A methionine on a strand of ribosomal protein uL10 from Alphaproteobacteria marks this binding site, with glutamates close by and a run of leucine- and isoleucine-rich helices beyond it. The binder was a 74-residue minibinder that met this surface with two helices. Every structure here was predicted and every statement about binding was inferred from those predictions, with nothing measured.

Target sequence: MDRAQKAAMVEWIGGVFDKNAVVVVANGGLSVAEMSELRGELRKAGANMKVVKNRLARIAISGKPSEKIADLFRGPTAIAYSEDPVAAAKAVDSYAKKNPKLAILGGAMGEETLDDAGVKALAAMPSREELLASIVQTIMSPAANLVGAVTAPGAQIAGVLETLEKREAA

Starting binder: SLEELERIAKRFFKKFDNALAKDIKEARKIKSRKKQRKAIAEIKLMFRVKRFLFKQFVRKVRERLIAQMAANNS

Predicted starting complex, target first:
């Protein structure tokens, strides 16, 4: 790579860490066929894999909150990335269980970092759809939903809303 | 507008933080230190994932608004 190509790669890697969940894995001697299988499983899950030069990866995350995982980029590593952190983690973890040549080193979700245990816990989490539904429930608590509906019809329902809030608040 | 988006997002992140604090308070009632530590770690991870997904959504909406503003300036 010339200097311009290295700079472009560093920028691309930085963008991946900014927009995606990233799982860093160690390649303990996967064959071409094994690597192709892993890439296929990642693609089915909505994720991608890229083998990157460790030095370029460390440069790309320097100065970012994800810099904490720079030490993971030692030896033969790759990144598995996706906008869906659970999907990427599940696919990598599932493959690593079948093939010990692939080891989970850790990961990052934007400003937050994960060790190998954190990535494995992430793999056990609900689907993106279930998580998004949970987000909606958190934002639209029963009290917030009822307040929106009640403010249109009248004040006598306010007592019912207060009662529901007390029953749902622990 | 971009300002409205940022204000709404800030309010929603505050709701996530309040919900996290509530769940952690409940988990601290667990008597076993091992089970308590595990429960708190799982709660924290769940909210970290939820924040990440919501940040993605906000970013996508922001990008759409910026594109619309650029199109409207012609």

Each design was made from the best design so far and compared with it. Mutations always refer to binder positions.

## Design 1: K15->F

The K15->F variant's predicted affinity was maintained. On helix 1, the lysine had rested against target I139 and hydrogen-bonded to its backbone. Phenylalanine gave up both interactions and lay against target A144 instead, so either the new contact made up for them or they were worth little. The starting design stayed in place.

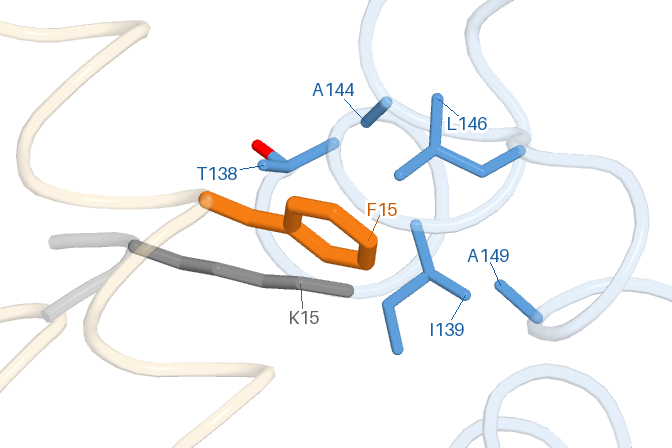
K15->F, with the old side chain in gray, the new one in orange and target residues including I139 and A144 in blue. Each close-up shows one of several predicted models, with close polar atoms joined by dashes; the description keeps to bonds found in a majority of the models.

## Design 2: R48->I

For R48->I, modelled binding was essentially unchanged. This helix 2 arginine had formed a salt bridge with target E112 and a hydrogen bond to the T113 backbone. Isoleucine could make neither, but it touched target M109 and E112, while binder V49 and L53 picked up target P85. Nonpolar contact may have offset the polar losses. The mutation was not kept.

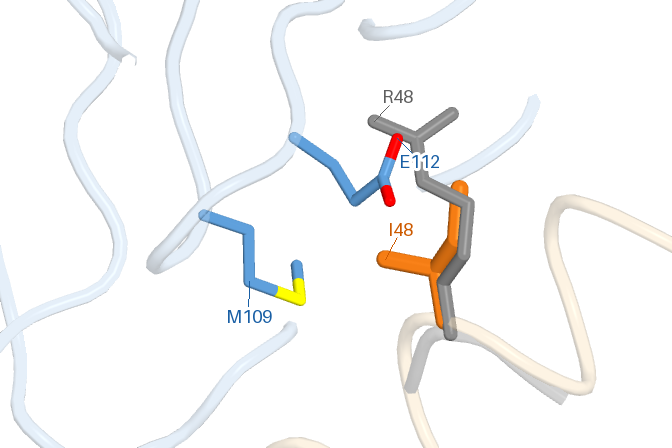
R48->I beside target M109 and E112, with the old binder superimposed on the new pose.

## Design 3: V49->I

Carrying V49->I, the binder was predicted to bind like the best design so far. The helix 2 valine sat against target M109 and M125, and isoleucine extended that to V86 and L122. There seemed to be room for one more carbon in this hydrophobic patch but no reward for it, so valine stayed.

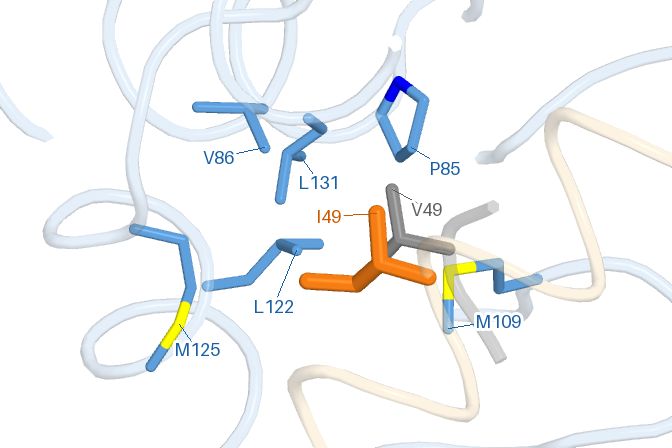
V49->I among target V86, M109, L122 and M125.

## Design 4: V49->T

V49->T left computed binding about where it was. Threonine preserved the contacts with target M109 and M125 and added L122. It has nearly the shape of valine, with a hydroxyl in place of a methyl, which suggests that a compact branched side chain could serve here even when somewhat polar. Valine was again retained.

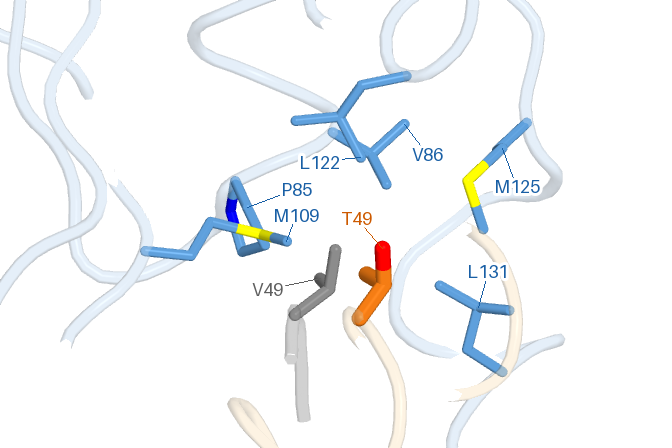
V49->T with target M109, L122 and M125 around it.

## Design 5: R48->M

After R48->M, predicted affinity held. Methionine lost the arginine's salt bridge and hydrogen bond and lay along target M109, E112 and L114. The binder also shifted, bringing its L53 against target P85 and I135. As with isoleucine, an uncharged side chain appeared to be an adequate substitute, but it was not carried forward.

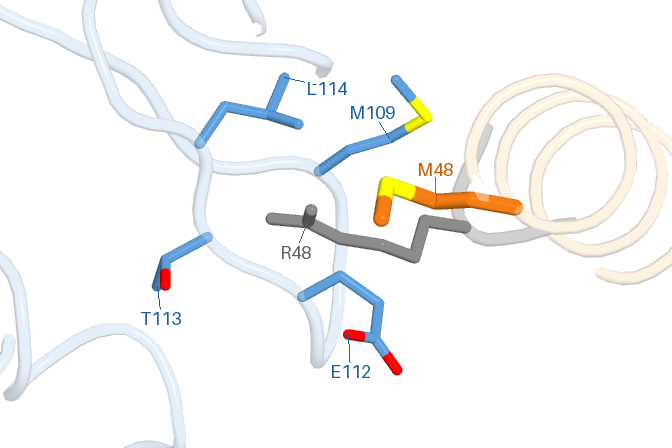
R48->M next to target M109, E112, T113 and L114.

## Design 6: E42->R

With E42->R, predicted binding improved. The glutamate on helix 2 had no stable partner, whereas arginine reached target M125. Nearby, binder V49 exchanged its contact with M125 for one with target L131.

Arginine's long side chain can lie against a methionine, and that may have extended the interface. Reversing the charge might also have suited a site rich in glutamates, although no new salt bridge appeared. This became the best design so far.

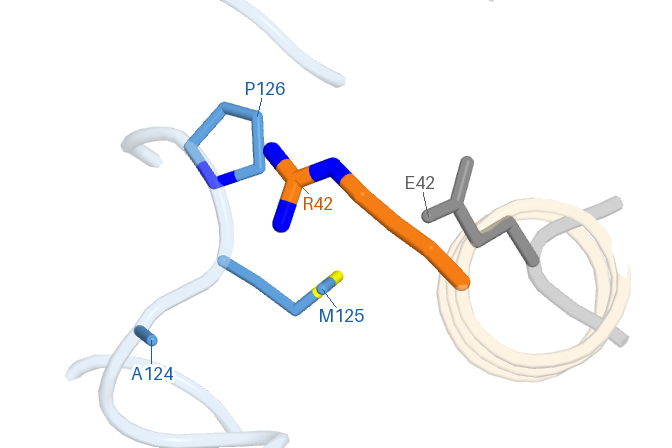
E42->R near target A124, M125 and P126.

## Design 7: R42->K + R59->P

The R42->K + R59->P variant's computed affinity decreased. Lysine only grazed target M125, and binder V49 lost target L131. Further along helix 2, R59 had leaned on target K19 and hydrogen-bonded to its backbone, while proline made no lasting contact.

Proline lacks the backbone NH that a helix needs, making it a plausible culprit, but the two mutations were not tested separately. Both were dropped.

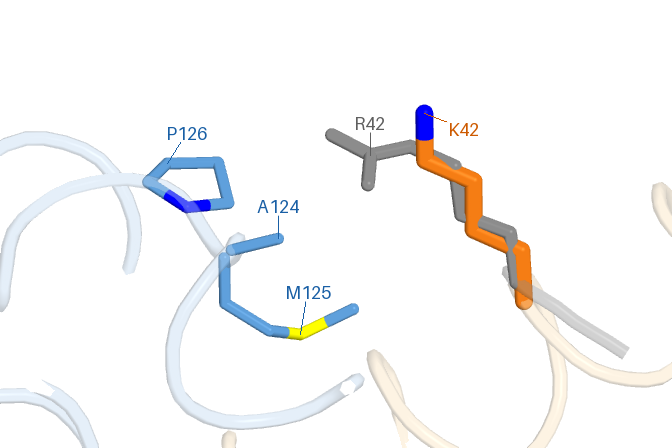
The R42->K mutation beside target A124, M125 and P126.

## Design 8: E4->K

Relative to the best design so far, E4->K improved modelled binding by a large margin. Near the start of helix 1, the glutamate had made no consistent contact. Lysine settled against E168 and A169 at the target's C-terminal end and hydrogen-bonded to the E168 backbone. Elsewhere, binder F16 gained contact with target I139, and binder Q56 lost its hydrogen bond to target K19.

This end of the target is acidic, so the swap may have relieved repulsion as well as anchoring the tip of the helix. K4 was carried forward with R42.

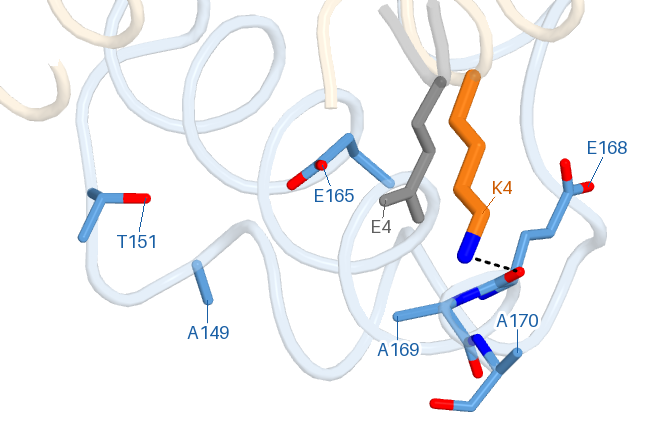
E4->K with target residues including E165, E168 and A169.

## Design 9: F57->A

With F57->A on board, the binder was expected to bind about as well as before. The helix 2 phenylalanine had touched target L132, G154 and I157, and alanine retained only I157. Binder Q56 recovered its hydrogen bond to the backbone of target K19. The ring was apparently dispensable despite its contacts, but removing it brought no gain, so F57 stayed.

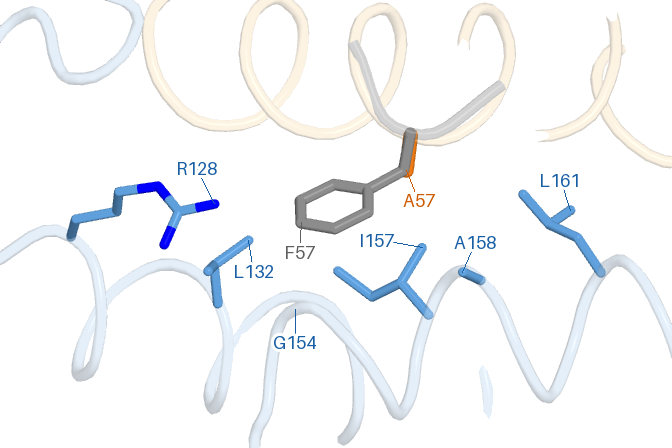
F57->A facing target L132, G154 and I157.

## Design 10: F57->W + K60->R

F57->W + K60->R made predicted binding deteriorate. Tryptophan kept target L132 and I157, lost G154 and added I135 and L161. Arginine behaved like the lysine it replaced, forming a salt bridge with target E83 while sitting near the positive R128.

These contacts do not explain the decline. Either larger side chain could have been awkward to fit, and neither was tested alone. The pair was discarded.

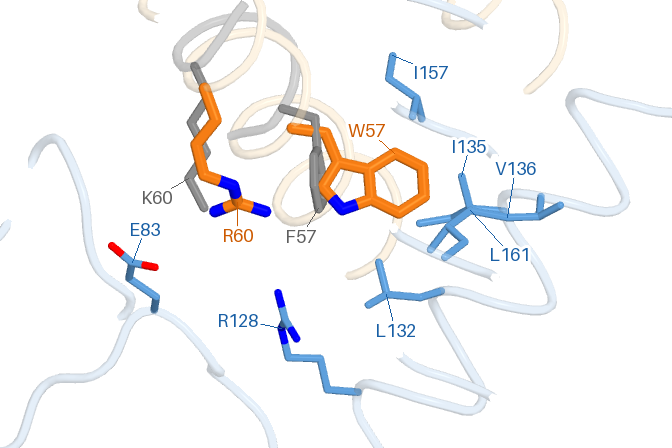
F57->W + K60->R with target E83, R128, L132, I135, I157 and L161.

## Design 11: F52->K

As a result of F52->K, computed affinity fell sharply. From helix 2, the ring had covered target N20, A21, P85, M109 and G110, spanning separate stretches of the chain. Lysine reached only P85 and M109, and the salt bridge between binder K55 and target E111 disappeared as well. A narrow, charged side chain was probably a poor replacement for a flat hydrophobic face on this patch. F52 was retained.

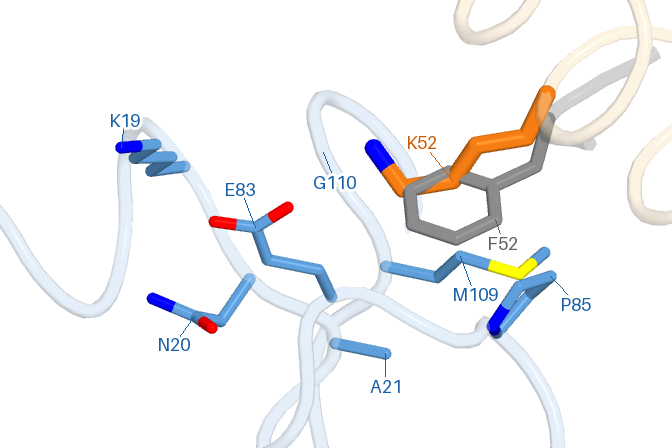
F52->K over target N20, A21, P85, M109 and G110.

## Design 12: K50->Y

With K50->Y, modelled binding weakened greatly. This helix 2 lysine had done two jobs, laying its carbon chain against target L131 and I135 and hydrogen-bonding to S134. Tyrosine kept the nonpolar contacts but not the hydrogen bond. Binder K15, F16 and R42 also lost interactions with target I139, T138 and M125, respectively.

The rigid ring may have been unable to aim its hydroxyl at the serine, and may have disturbed the surrounding interface. The mutation was rejected.

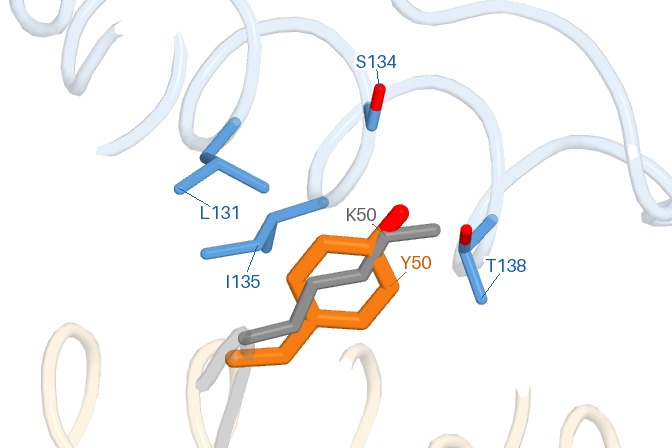
K50->Y alongside target L131, S134, I135 and T138.

## Design 13: F52->L

The F52->L variant's predicted affinity decreased. Like lysine, leucine held on to target P85 and M109 but let go of N20, A21 and G110. The binder moved, and its K4 and I8 lost their packing against target E168 and L164.

The penalty was smaller than for lysine, suggesting that hydrophobicity helped but that the breadth of the ring mattered too. Phenylalanine stayed.

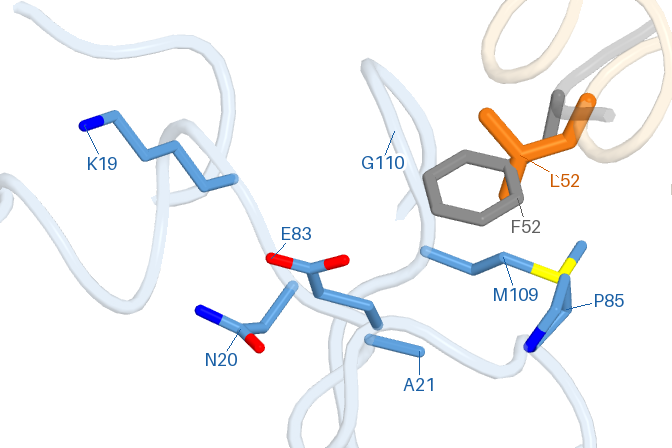
F52->L against target N20, A21, P85, M109 and G110.

## Design 14: L53->Q

For L53->Q, computed binding deteriorated severely. The helix 2 leucine had nestled against target R128, L131 and L132, whereas glutamine merely brushed these and nearby residues. The binder repositioned, gaining a salt bridge from its R7 to target E165 but losing the hydrogen bond from its K15 to target I139.

An amide is costly to take out of water without hydrogen-bond partners, which likely made it a poor match for this leucine-rich spot. L53 was kept.

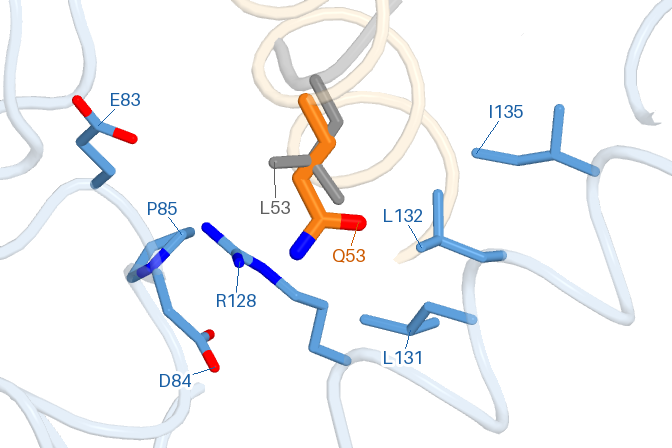
L53->Q amid target P85, R128, L131, L132 and I135.

## Design 15: F16->L + F54->L

Carrying F16->L + F54->L, the binder was predicted to bind better than the best design so far. On helix 1, F16 had contacted target I135, T138 and I139, and leucine kept only T138. On helix 2, F54 had met target I157 and L161, while its replacement just skimmed I135. Binder K60 was also no longer close to target R128.

The reduced contact does not explain the gain. Smaller side chains might have let the helices settle more comfortably, or reduced charge repulsion might have helped. Neither mutation can be credited alone, and both were carried forward.

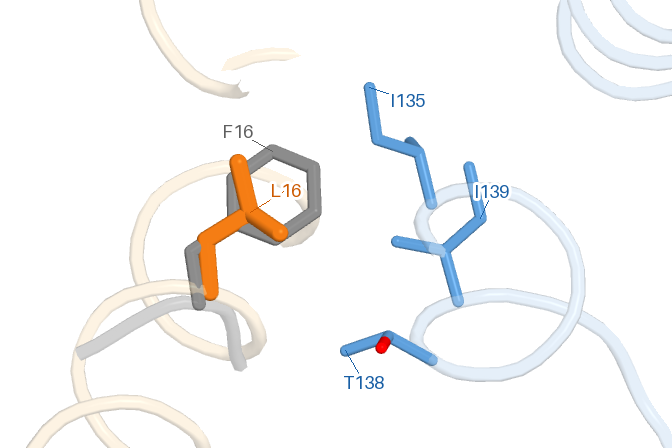
The F16->L mutation near target I135, T138 and I139.

## Design 16: R59->K

Modelled binding held steady after R59->K. Arginine had rested on target K19, and lysine made only glancing contact with D18 and K19. Unlike the earlier proline, lysine preserves the charge and suits a helix, which may have been enough at this position. R59 remained.

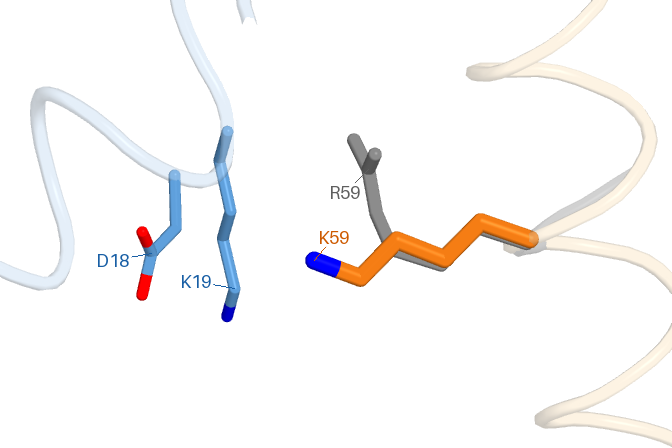
R59->K beside target D18 and K19.

## Design 17: V49->M

As a result of V49->M, predicted affinity decreased. Valine had been touching target M109 and L131, and methionine added P85, L122 and M125. However, binder K60 came close to target R128 again.

That repulsion, or the cost of fitting a long flexible side chain, may have outweighed the extra contact. This would agree with the tolerance of compact isoleucine and threonine, though those were tested in the starting design. The mutation was not kept.

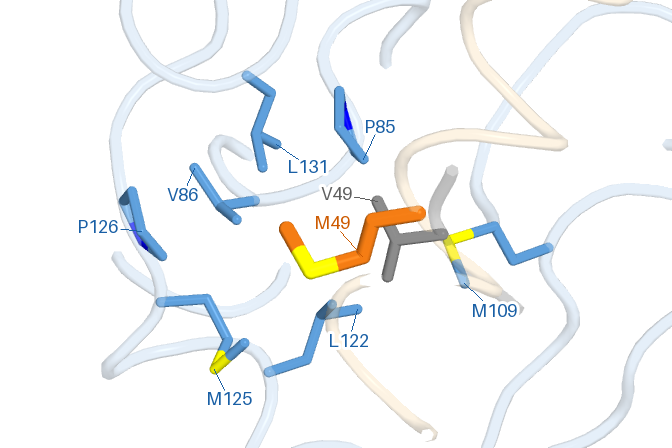
V49->M surrounded by target P85, M109, L122, M125 and L131.

## What this target wants from a binder

The best design overall was design 15, which combined E4->K + F16->L + E42->R + F54->L. It was predicted to bind far better than the start, with a confidently modelled interface.

Final binder: SLEKLERIAKRFFKKLDNALAKDIKEARKIKSRKKQRKAIARIKLMFRVKRFLLKQFVRKVRERLIAQMAANNS

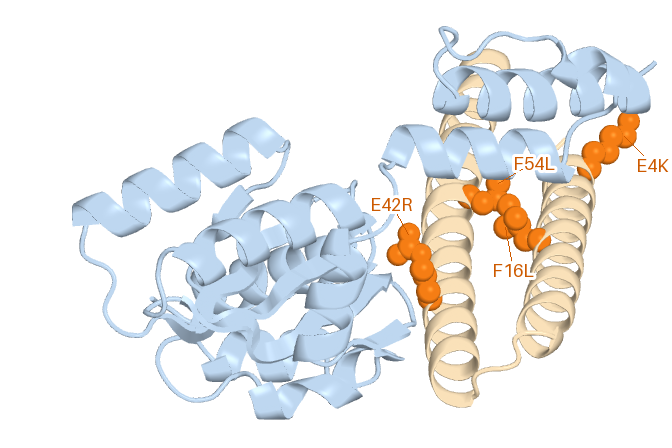
The whole final complex, with the target in pale blue, the binder in pale orange and side chains that differ from the start as orange spheres.

The predictions favor an interface centered on binder positions 50, 52 and 53 of helix 2. They call for a broad aromatic ring at 52 over target A21, P85 and M109, a hydrophobic leucine at 53 against target L131 and L132, and a lysine at 50 that can both lie on the target helix and hydrogen-bond to S134.

Around that core, they favor lysine over glutamate at binder position 4, near the target's acidic end, and arginine over glutamate at 42, beside target M125. Leucines at 16 and 54 were preferred as a pair, and 49 suited a compact branched side chain. Positions 15, 48, 57 and 59 tolerated the single mutations tried.

The predictions argue against lysine or leucine at 52, glutamine at 53, tyrosine at 50 and methionine at 49, and against the pairs R42->K + R59->P and F57->W + K60->R. Extra bulk deserves caution here, since touching more of the target did not reliably improve predicted binding.